# Side-chain replacements in a minibinder against a YqbH/XkdH family protein

The starting design is a 91-residue minibinder that rests two helices against the strands and loops of a YqbH/XkdH family protein from Rhodococcus. All structures and outcomes here are computed predictions, and none comes from an assay.

Target: MLLRHTCAVKRAVPVGTNGRKEKQQLYASVKSLFIPMPTRAEMENQFSPGTAYDVYFPSTADIKTGDQLVWDGDIFNVRAVRSYKVPRIAHKHVLATREAF

Starting design: MSEAFHYAANVLYYVSTSDSLSNEEKLEMLEDIVETIDFMSEEEQYEFMKRYGEDMLEKLDKLNSPEAEELKKRVMELIEEVYKRYLERKQ

Folding the sequences together gives this model.
């Protein structure tokens, strides 16, 4: 798989001693591929038009639901992560939505 | 359909709709699709070539490079191999 993009990954992590969490950048530059979801697939998955992306990562990438991805000046929220462990094509397939605003 | 099929179809969609890819980048992504076809079942390879094979050939024609012409010949051979296997199974 040819993963020609890079993105930053942010995740809510504990700050201080009171159990509060803040989104912080965990990784600055992760190999990825961002593909806009076709409108028909967007509607079938009940996403807002023009906001959904299929994002592909190496199988070793640390990506979790609830993470934020920063790519091409936009912020994306990770909605689902699937891992595919088939030899030689192992990867993570992420469903992400671009933040409006 | 398998993840390999969906990945290849998504990459082809991206090549078709992106206005930020150079001809070299399009060629690299089309090569990635061809490599991914090996991971599909025979039924999926037939379906993929039926739906997308001609579109892939057309896109390769537009790139106007020796590398694109070589990959086009490979895709034409793959289409023939996939259809031959399908017809043999139906006899």
């Amino acid at each position: 798989m040819l993963l020609r993009h890079t993105c930053a990954v942010k995740r809510a992590v504990p700050v201080g001693t009171n159990g509060r969490k803040e989104k912080q950048q965990l990784y600055a530059s992760v190999k990825s591929l961002f593909i806009p979801m076709p409108t028909r697939a967007e509607m079938e998955n009940q996403f807002s038009p023009g906001t959904a992306y299929d994002v592909y990562f190496p199988s070793t990438a640390d990506i979790k639901t609830g993470d934020q991805l920063v790519w091409d000046g936009d912020i994306f929220n990770v909605r689902a992560v699937r891992s595919y462990k088939v030899p030689r094509i192992a990867h993570k397939h992420v469903l992400a939505t671009r933040e409006a605003f | 359909m398998s993840e390999a099929f969906h990945y290849a179809a998504n990459v082809l969609y991206y090549v078709s709709t992106s206005d930020s890819l150079s001809n070299e980048e399009k060629l690299e992504m089309l090569e990635d699709i061809v490599e991914t076809i090996d991971f599909m079942s025979e039924e999926e390879q037939y379906e993929f070539m039926k739906r997308y094979g001609e579109d892939m050939l057309e896109k390769l024609d537009k790139l106007n490079s020796p590398e694109a012409e070589e990959l086009k010949k490979r895709v034409m051979e793959l289409i023939e191999e996939v259809y031959k296997r399908y017809l043999e199974r139906k006899q």

On binder helix 1, E3 hydrogen-bonds to target Y84, H91 and H93, and N10 to target D54 and Y56. Binder Y7 lies against target M1 and Y56, Y13 against target P38, and Y14 against target I35, with a hydrogen bond to target H5.

On helix 2, E25 and E28 form salt bridges with target R4, while M29 contacts target R4 and L33. Binder D32 hydrogen-bonds to the backbone of target L2, and F39 rests on target R88 and I89.

Each step is compared with the baseline, the best design so far. Replacements always refer to the binder.

## Helix 1 and the target's strands

Upon N10H, the complex is predicted to form far less readily. The asparagine hydrogen-bonds to target D54 and Y56, whereas the histidine variant cannot be placed reliably. A small amide can donate and accept hydrogen bonds at once, and a ring probably cannot reproduce that geometry here.

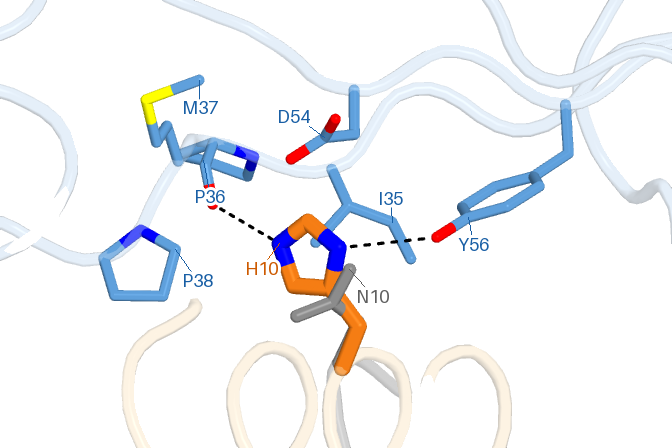
N10H near target D54 and Y56, with the old side chain in gray, the new one in orange and target residues in blue. In every panel, a dashed line is a polar contact in that particular model; the text counts only contacts that most of the models share.

In this model, N10Y appears to leave the binder far worse at binding the target. Again no dependable arrangement replaces the one bonded to target D54 and Y56. Both rings tried here can form hydrogen bonds, which suggests that size and reach matter as well as polarity. N10 stays.

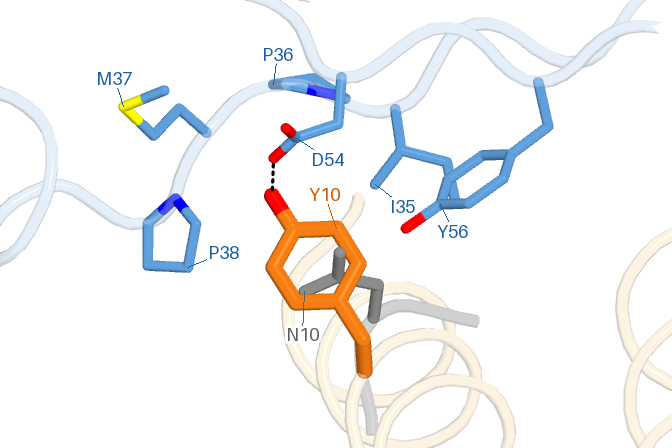
N10Y among target I35, P38, D54 and Y56.

With Y14N in place, the binder is expected to hold the target more loosely. The asparagine still touches target I35, but trades the bond to target H5 for bonds to target D54 and Y56, and the binder sits differently. The tyrosine ring may help fix the original placement, so new hydrogen bonds need not be a gain. The starting design remains the baseline.

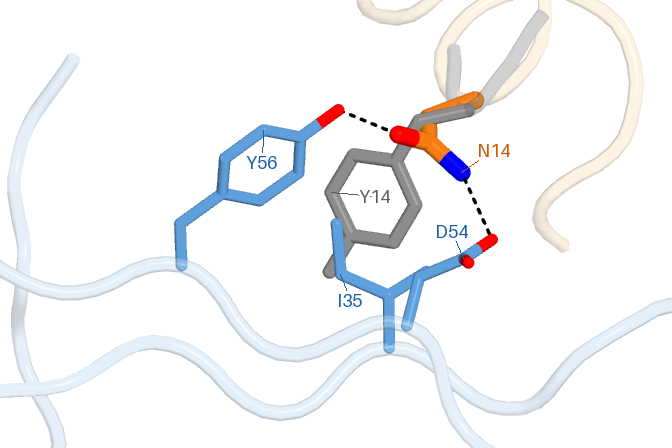
Y14N with target I35, D54 and Y56, the old binder superposed on the new pose.

## Helix 2 near target R88, and the middle of helix 1

When F39I is modeled, the complex is stabilized. Isoleucine meets target R88 and I89, as phenylalanine does. Elsewhere, binder D38 gains a salt bridge with target R88, and binder E3 loses its packing against target H93. The smaller side chain may let this end of helix 2 settle differently against the loop. F39I enters the baseline.

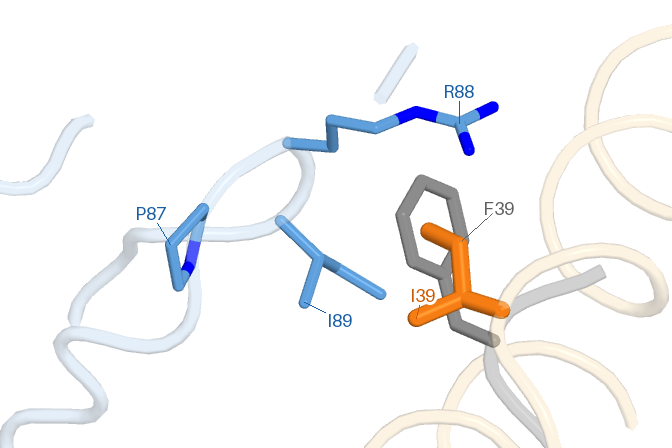
F39I beside target P87, R88 and I89.

When Y14H/I39V is introduced into the baseline, predicted binding declines sharply. Beforehand, Y14 lies on target I35 and I39 on target R88 and I89; afterward, the binder's placement is uncertain. Both replacements remove nonpolar surface, but their effects cannot be separated. Neither is kept.

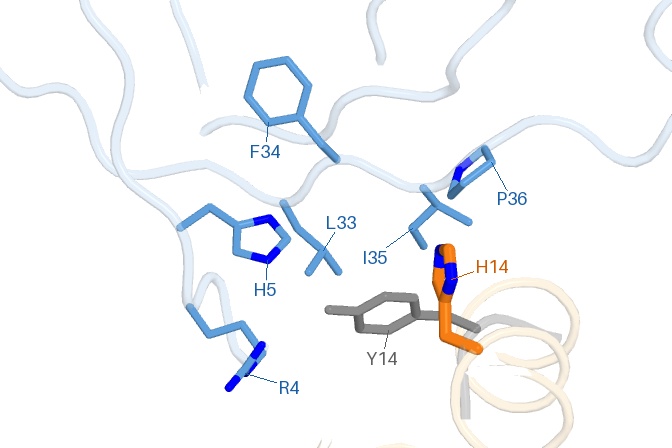
Y14H near target R4, H5, L33 and I35, with the variant superposed on the earlier design's pose.

Upon E35D, the modeled complex forms about as readily as before. Neither acid makes a lasting contact with the target from this helix 2 position, so shortening the side chain while keeping its charge plausibly changes little. The baseline retains E35.

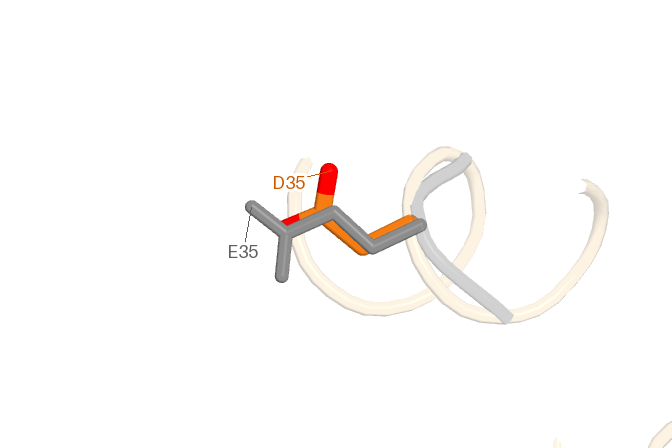
E35D, with no target residue near enough to be drawn.

In this model, N10D/Y14F appears to make the binder much poorer at engaging the target. In the baseline both residues touch target I35 and N10 bonds to target D54 and Y56, but the variant finds no convincing position. Aspartate would lose the amide donor and set a negative charge beside target D54. That is a plausible cause, although the missing Y14 hydroxyl may also contribute. The pair is dropped.

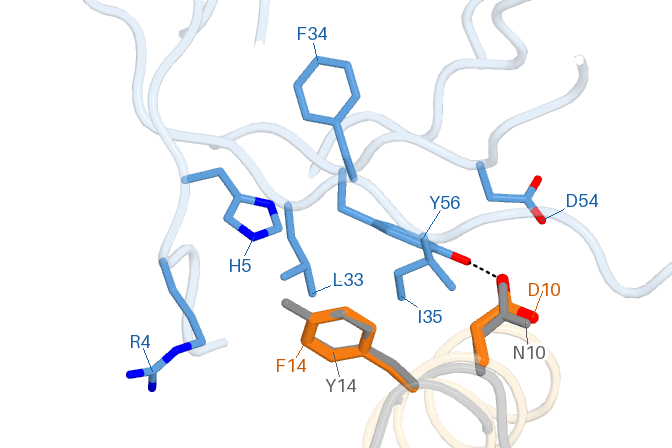
N10D/Y14F with target H5, I35, D54 and Y56.

## The target's N-terminus and histidine patch

Once it carries Y7H/E25R, the binder is predicted to bind far more loosely. Y7 had covered target M1 and Y56, and E25 had paired with target R4; the variant has no trustworthy placement from which to read contacts. Histidine offers less nonpolar surface, and arginine would face a like charge. Either could be responsible, and the baseline is unchanged.

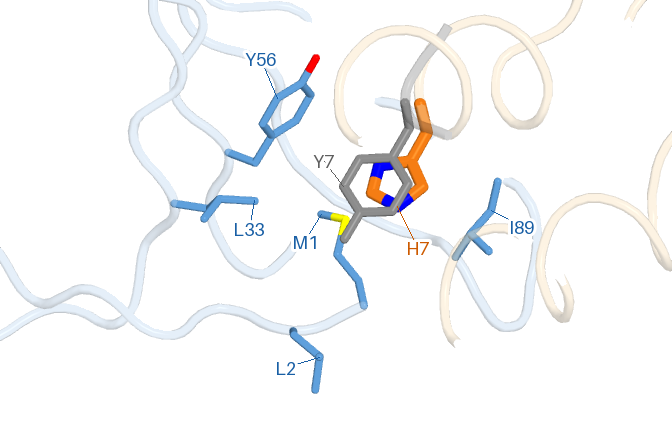
Y7H among target M1, L2, L33, Y56 and I89.

When E25W is modeled, the complex is essentially unaffected. The salt bridge to target R4 disappears, and the indole lies against target L2 and R4. Added packing may offset the lost charge pair, which suggests this salt bridge is replaceable. With no clear gain, E25 stays.

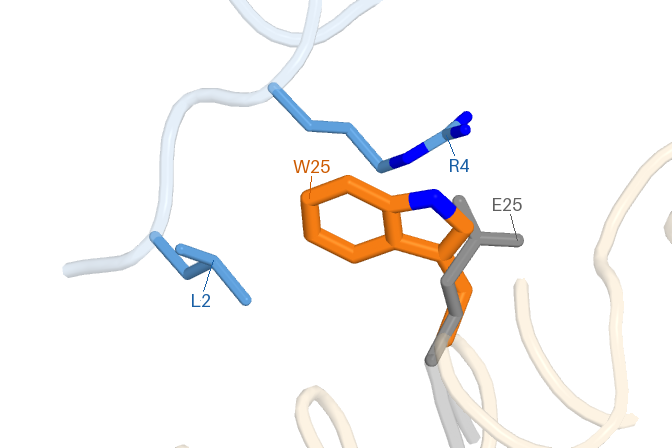
E25W beside target L2 and R4.

When E3Q/E25M is introduced, computed binding declines. Glutamine stays against target Y84 and H91 and keeps the bond to H91, but loses the one to target H93. Methionine touches target R4 without a salt bridge. Since position 25 tolerates tryptophan, suspicion leans toward E3Q, though methionine may simply compensate less well. Both replacements are set aside.

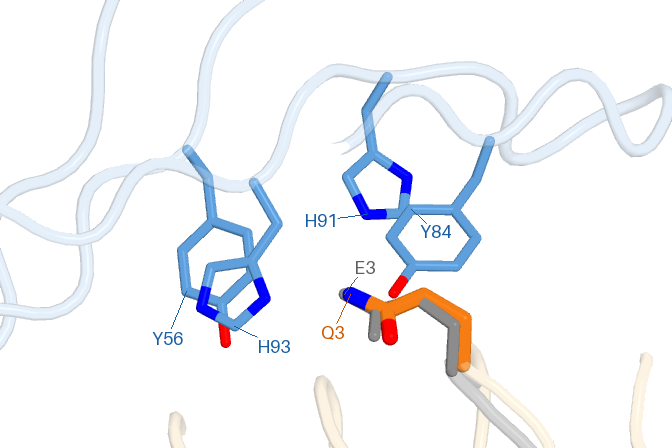
E3Q with target Y56, Y84, H91 and H93.

## The ends of the helix 1 contact surface

Upon Y7F/Y13R, the complex is predicted to form more readily. Phenylalanine keeps the contacts with target M1 and Y56, so the hydroxyl seems dispensable. Arginine remains against target P38 and adds a hydrogen bond to the backbone of target P36.

Elsewhere, binder E3 regains packing with target H93 and binder Y14 settles against target R4 and H5. Packing is lost between binder D32 and target L2, and between binder I39 and target R88. The new backbone bond is an attractive explanation, but neither replacement is tested alone. Both join the baseline.

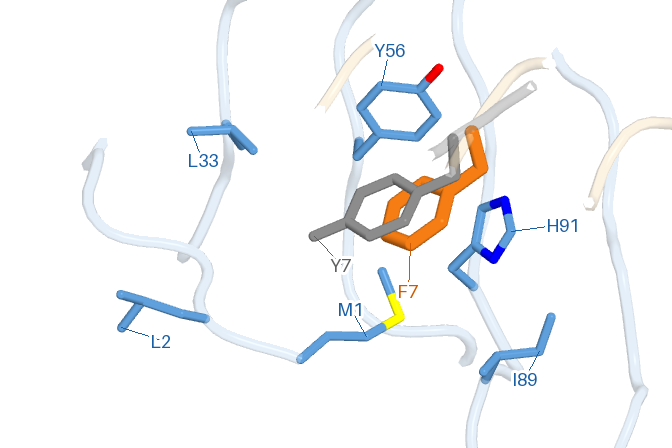
Y7F among target M1, L2, Y56, I89 and H91.

In this model, E3K/E28L appears to leave the binder worse at binding. Lysine gives up the hydrogen bonds to target H91 and H93 and lies against target Y84 and R82, close to the latter's positive charge. Leucine only grazes target L2, on which E28 had rested. Binder N10, T36 and I39 pick up packing while Y14 loses some. The charge reversal is a likely cost, though not an isolated one, and the pair is not kept.

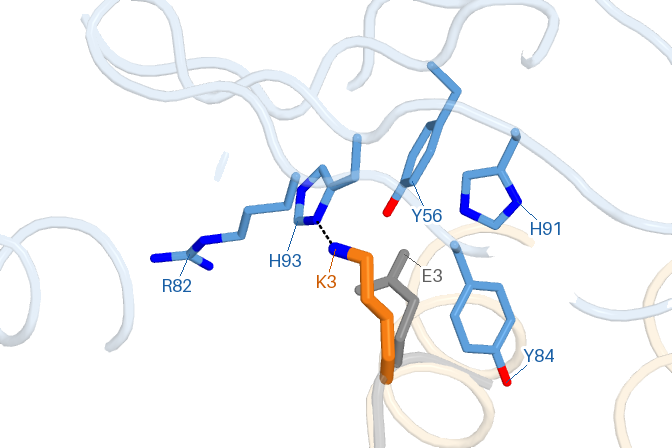
E3K near target R82, Y84, H91 and H93.

## Loops around the site

Once I39Y is in place, the binder is predicted to bind more tightly. Tyrosine preserves the contacts with target V86 and I89, extends onto target P87, and hydrogen-bonds to that proline's backbone and to target R88. Binder T36 also gains contact with target I89. Phenylalanine fared worse than isoleucine in an earlier background, so the hydroxyl probably matters more than ring bulk. Y39 is carried forward.

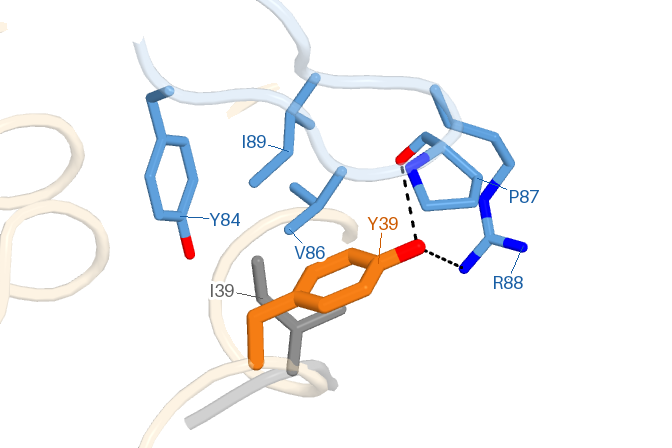
I39Y beside target V86, P87, R88 and I89.

When H6V/S20D is modeled, the complex gains stability. On helix 1, histidine only brushes target Y56, and valine is similarly light against target Y56 and H93. In the binder's loop, position 20 keeps its backbone hydrogen bond to target R4, while the serine's side-chain bond gives way to a salt bridge. That charge pair seems the likelier contributor, although valine's share is unknown. Both enter the baseline.

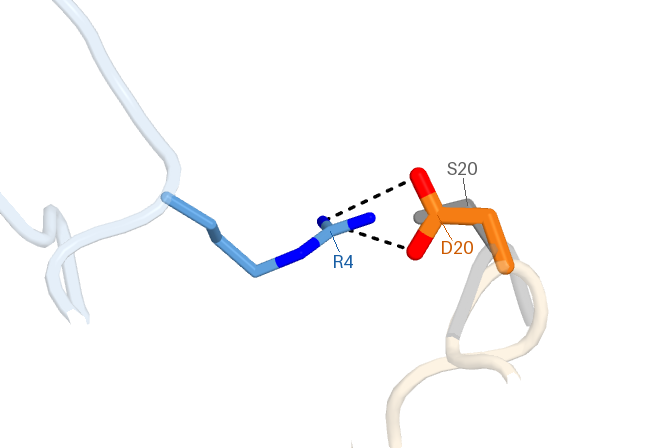
S20D next to target R4.

When L21I is introduced into the baseline, predicted binding holds about steady. Either isomer leans on target R4 from the binder's loop, so this contact seems insensitive to where the side chain branches. L21 is retained.

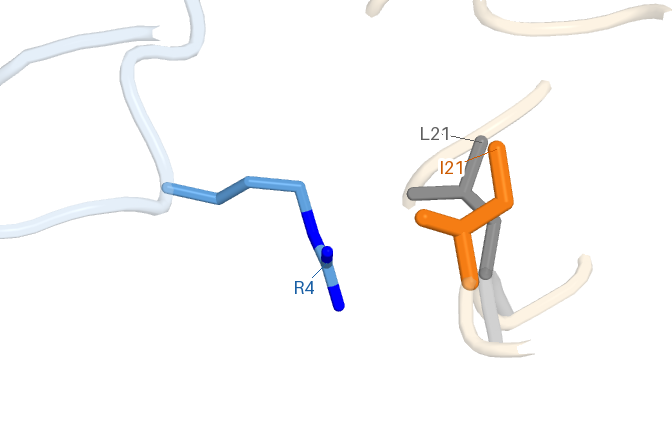
L21I next to target R4.

Upon R13H/E28Y, the modeled complex forms less readily. Histidine still meets target P38 but lacks the bond to the backbone of target P36, perhaps because it is too short. Tyrosine does not sustain E28's contact with target L2, and binder Y39 loses its packing against target P87. Any of these losses could contribute, and the pair is dropped.

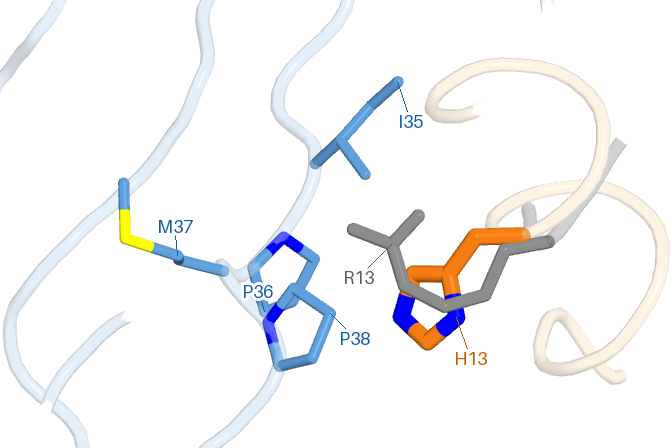
R13H with target I35, P36, M37 and P38.

## The interface as a whole

The best design overall is H6V/Y7F/Y13R/S20D/F39Y, with position 39 reached by way of isoleucine. It is predicted to bind far better than the start, and its interface is modeled with confidence. In this complex, binder Y39 keeps its hydrogen bond to the backbone of target P87, but the one to target R88 is absent.

Final design: MSEAFVFAANVLRYVSTSDDLSNEEKLEMLEDIVETIDYMSEEEQYEFMKRYGEDMLEKLDKLNSPEAEELKKRVMELIEEVYKRYLERKQ

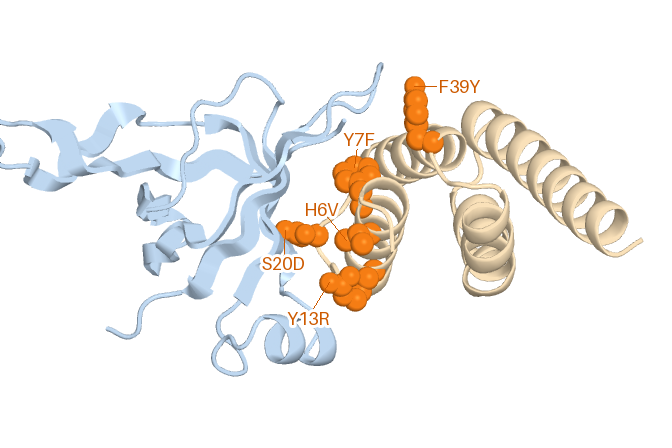
The whole final complex, with the target in pale blue, the binder in pale orange and side chains that differ from the start as orange spheres.

On helix 1, the predictions favor asparagine at position 10, bonded to target D54 and Y56, and tyrosine at 14, lying across target R4, H5, L33 and I35. Paired replacements point, less directly, to glutamate at 3 for target H91 and H93, a phenyl ring at 7 for target M1 and Y56, and a long donor such as arginine at 13 for the backbone of target P36.

Beyond that helix, they favor tyrosine at 39, combining packing with a backbone bond in the target's V86 to I89 loop. Acids at binder positions 20 and 25 suit target R4, though tryptophan serves about equally at 25. Binder positions 21 and 35 tolerate the conservative replacements tried.

The clearest things to avoid are a ring at binder position 10 and asparagine at 14. On the evidence of paired replacements, the predictions also discourage an acid facing target D54, smaller rings at binder positions 7 and 14, and positive charge facing target R4 or R82.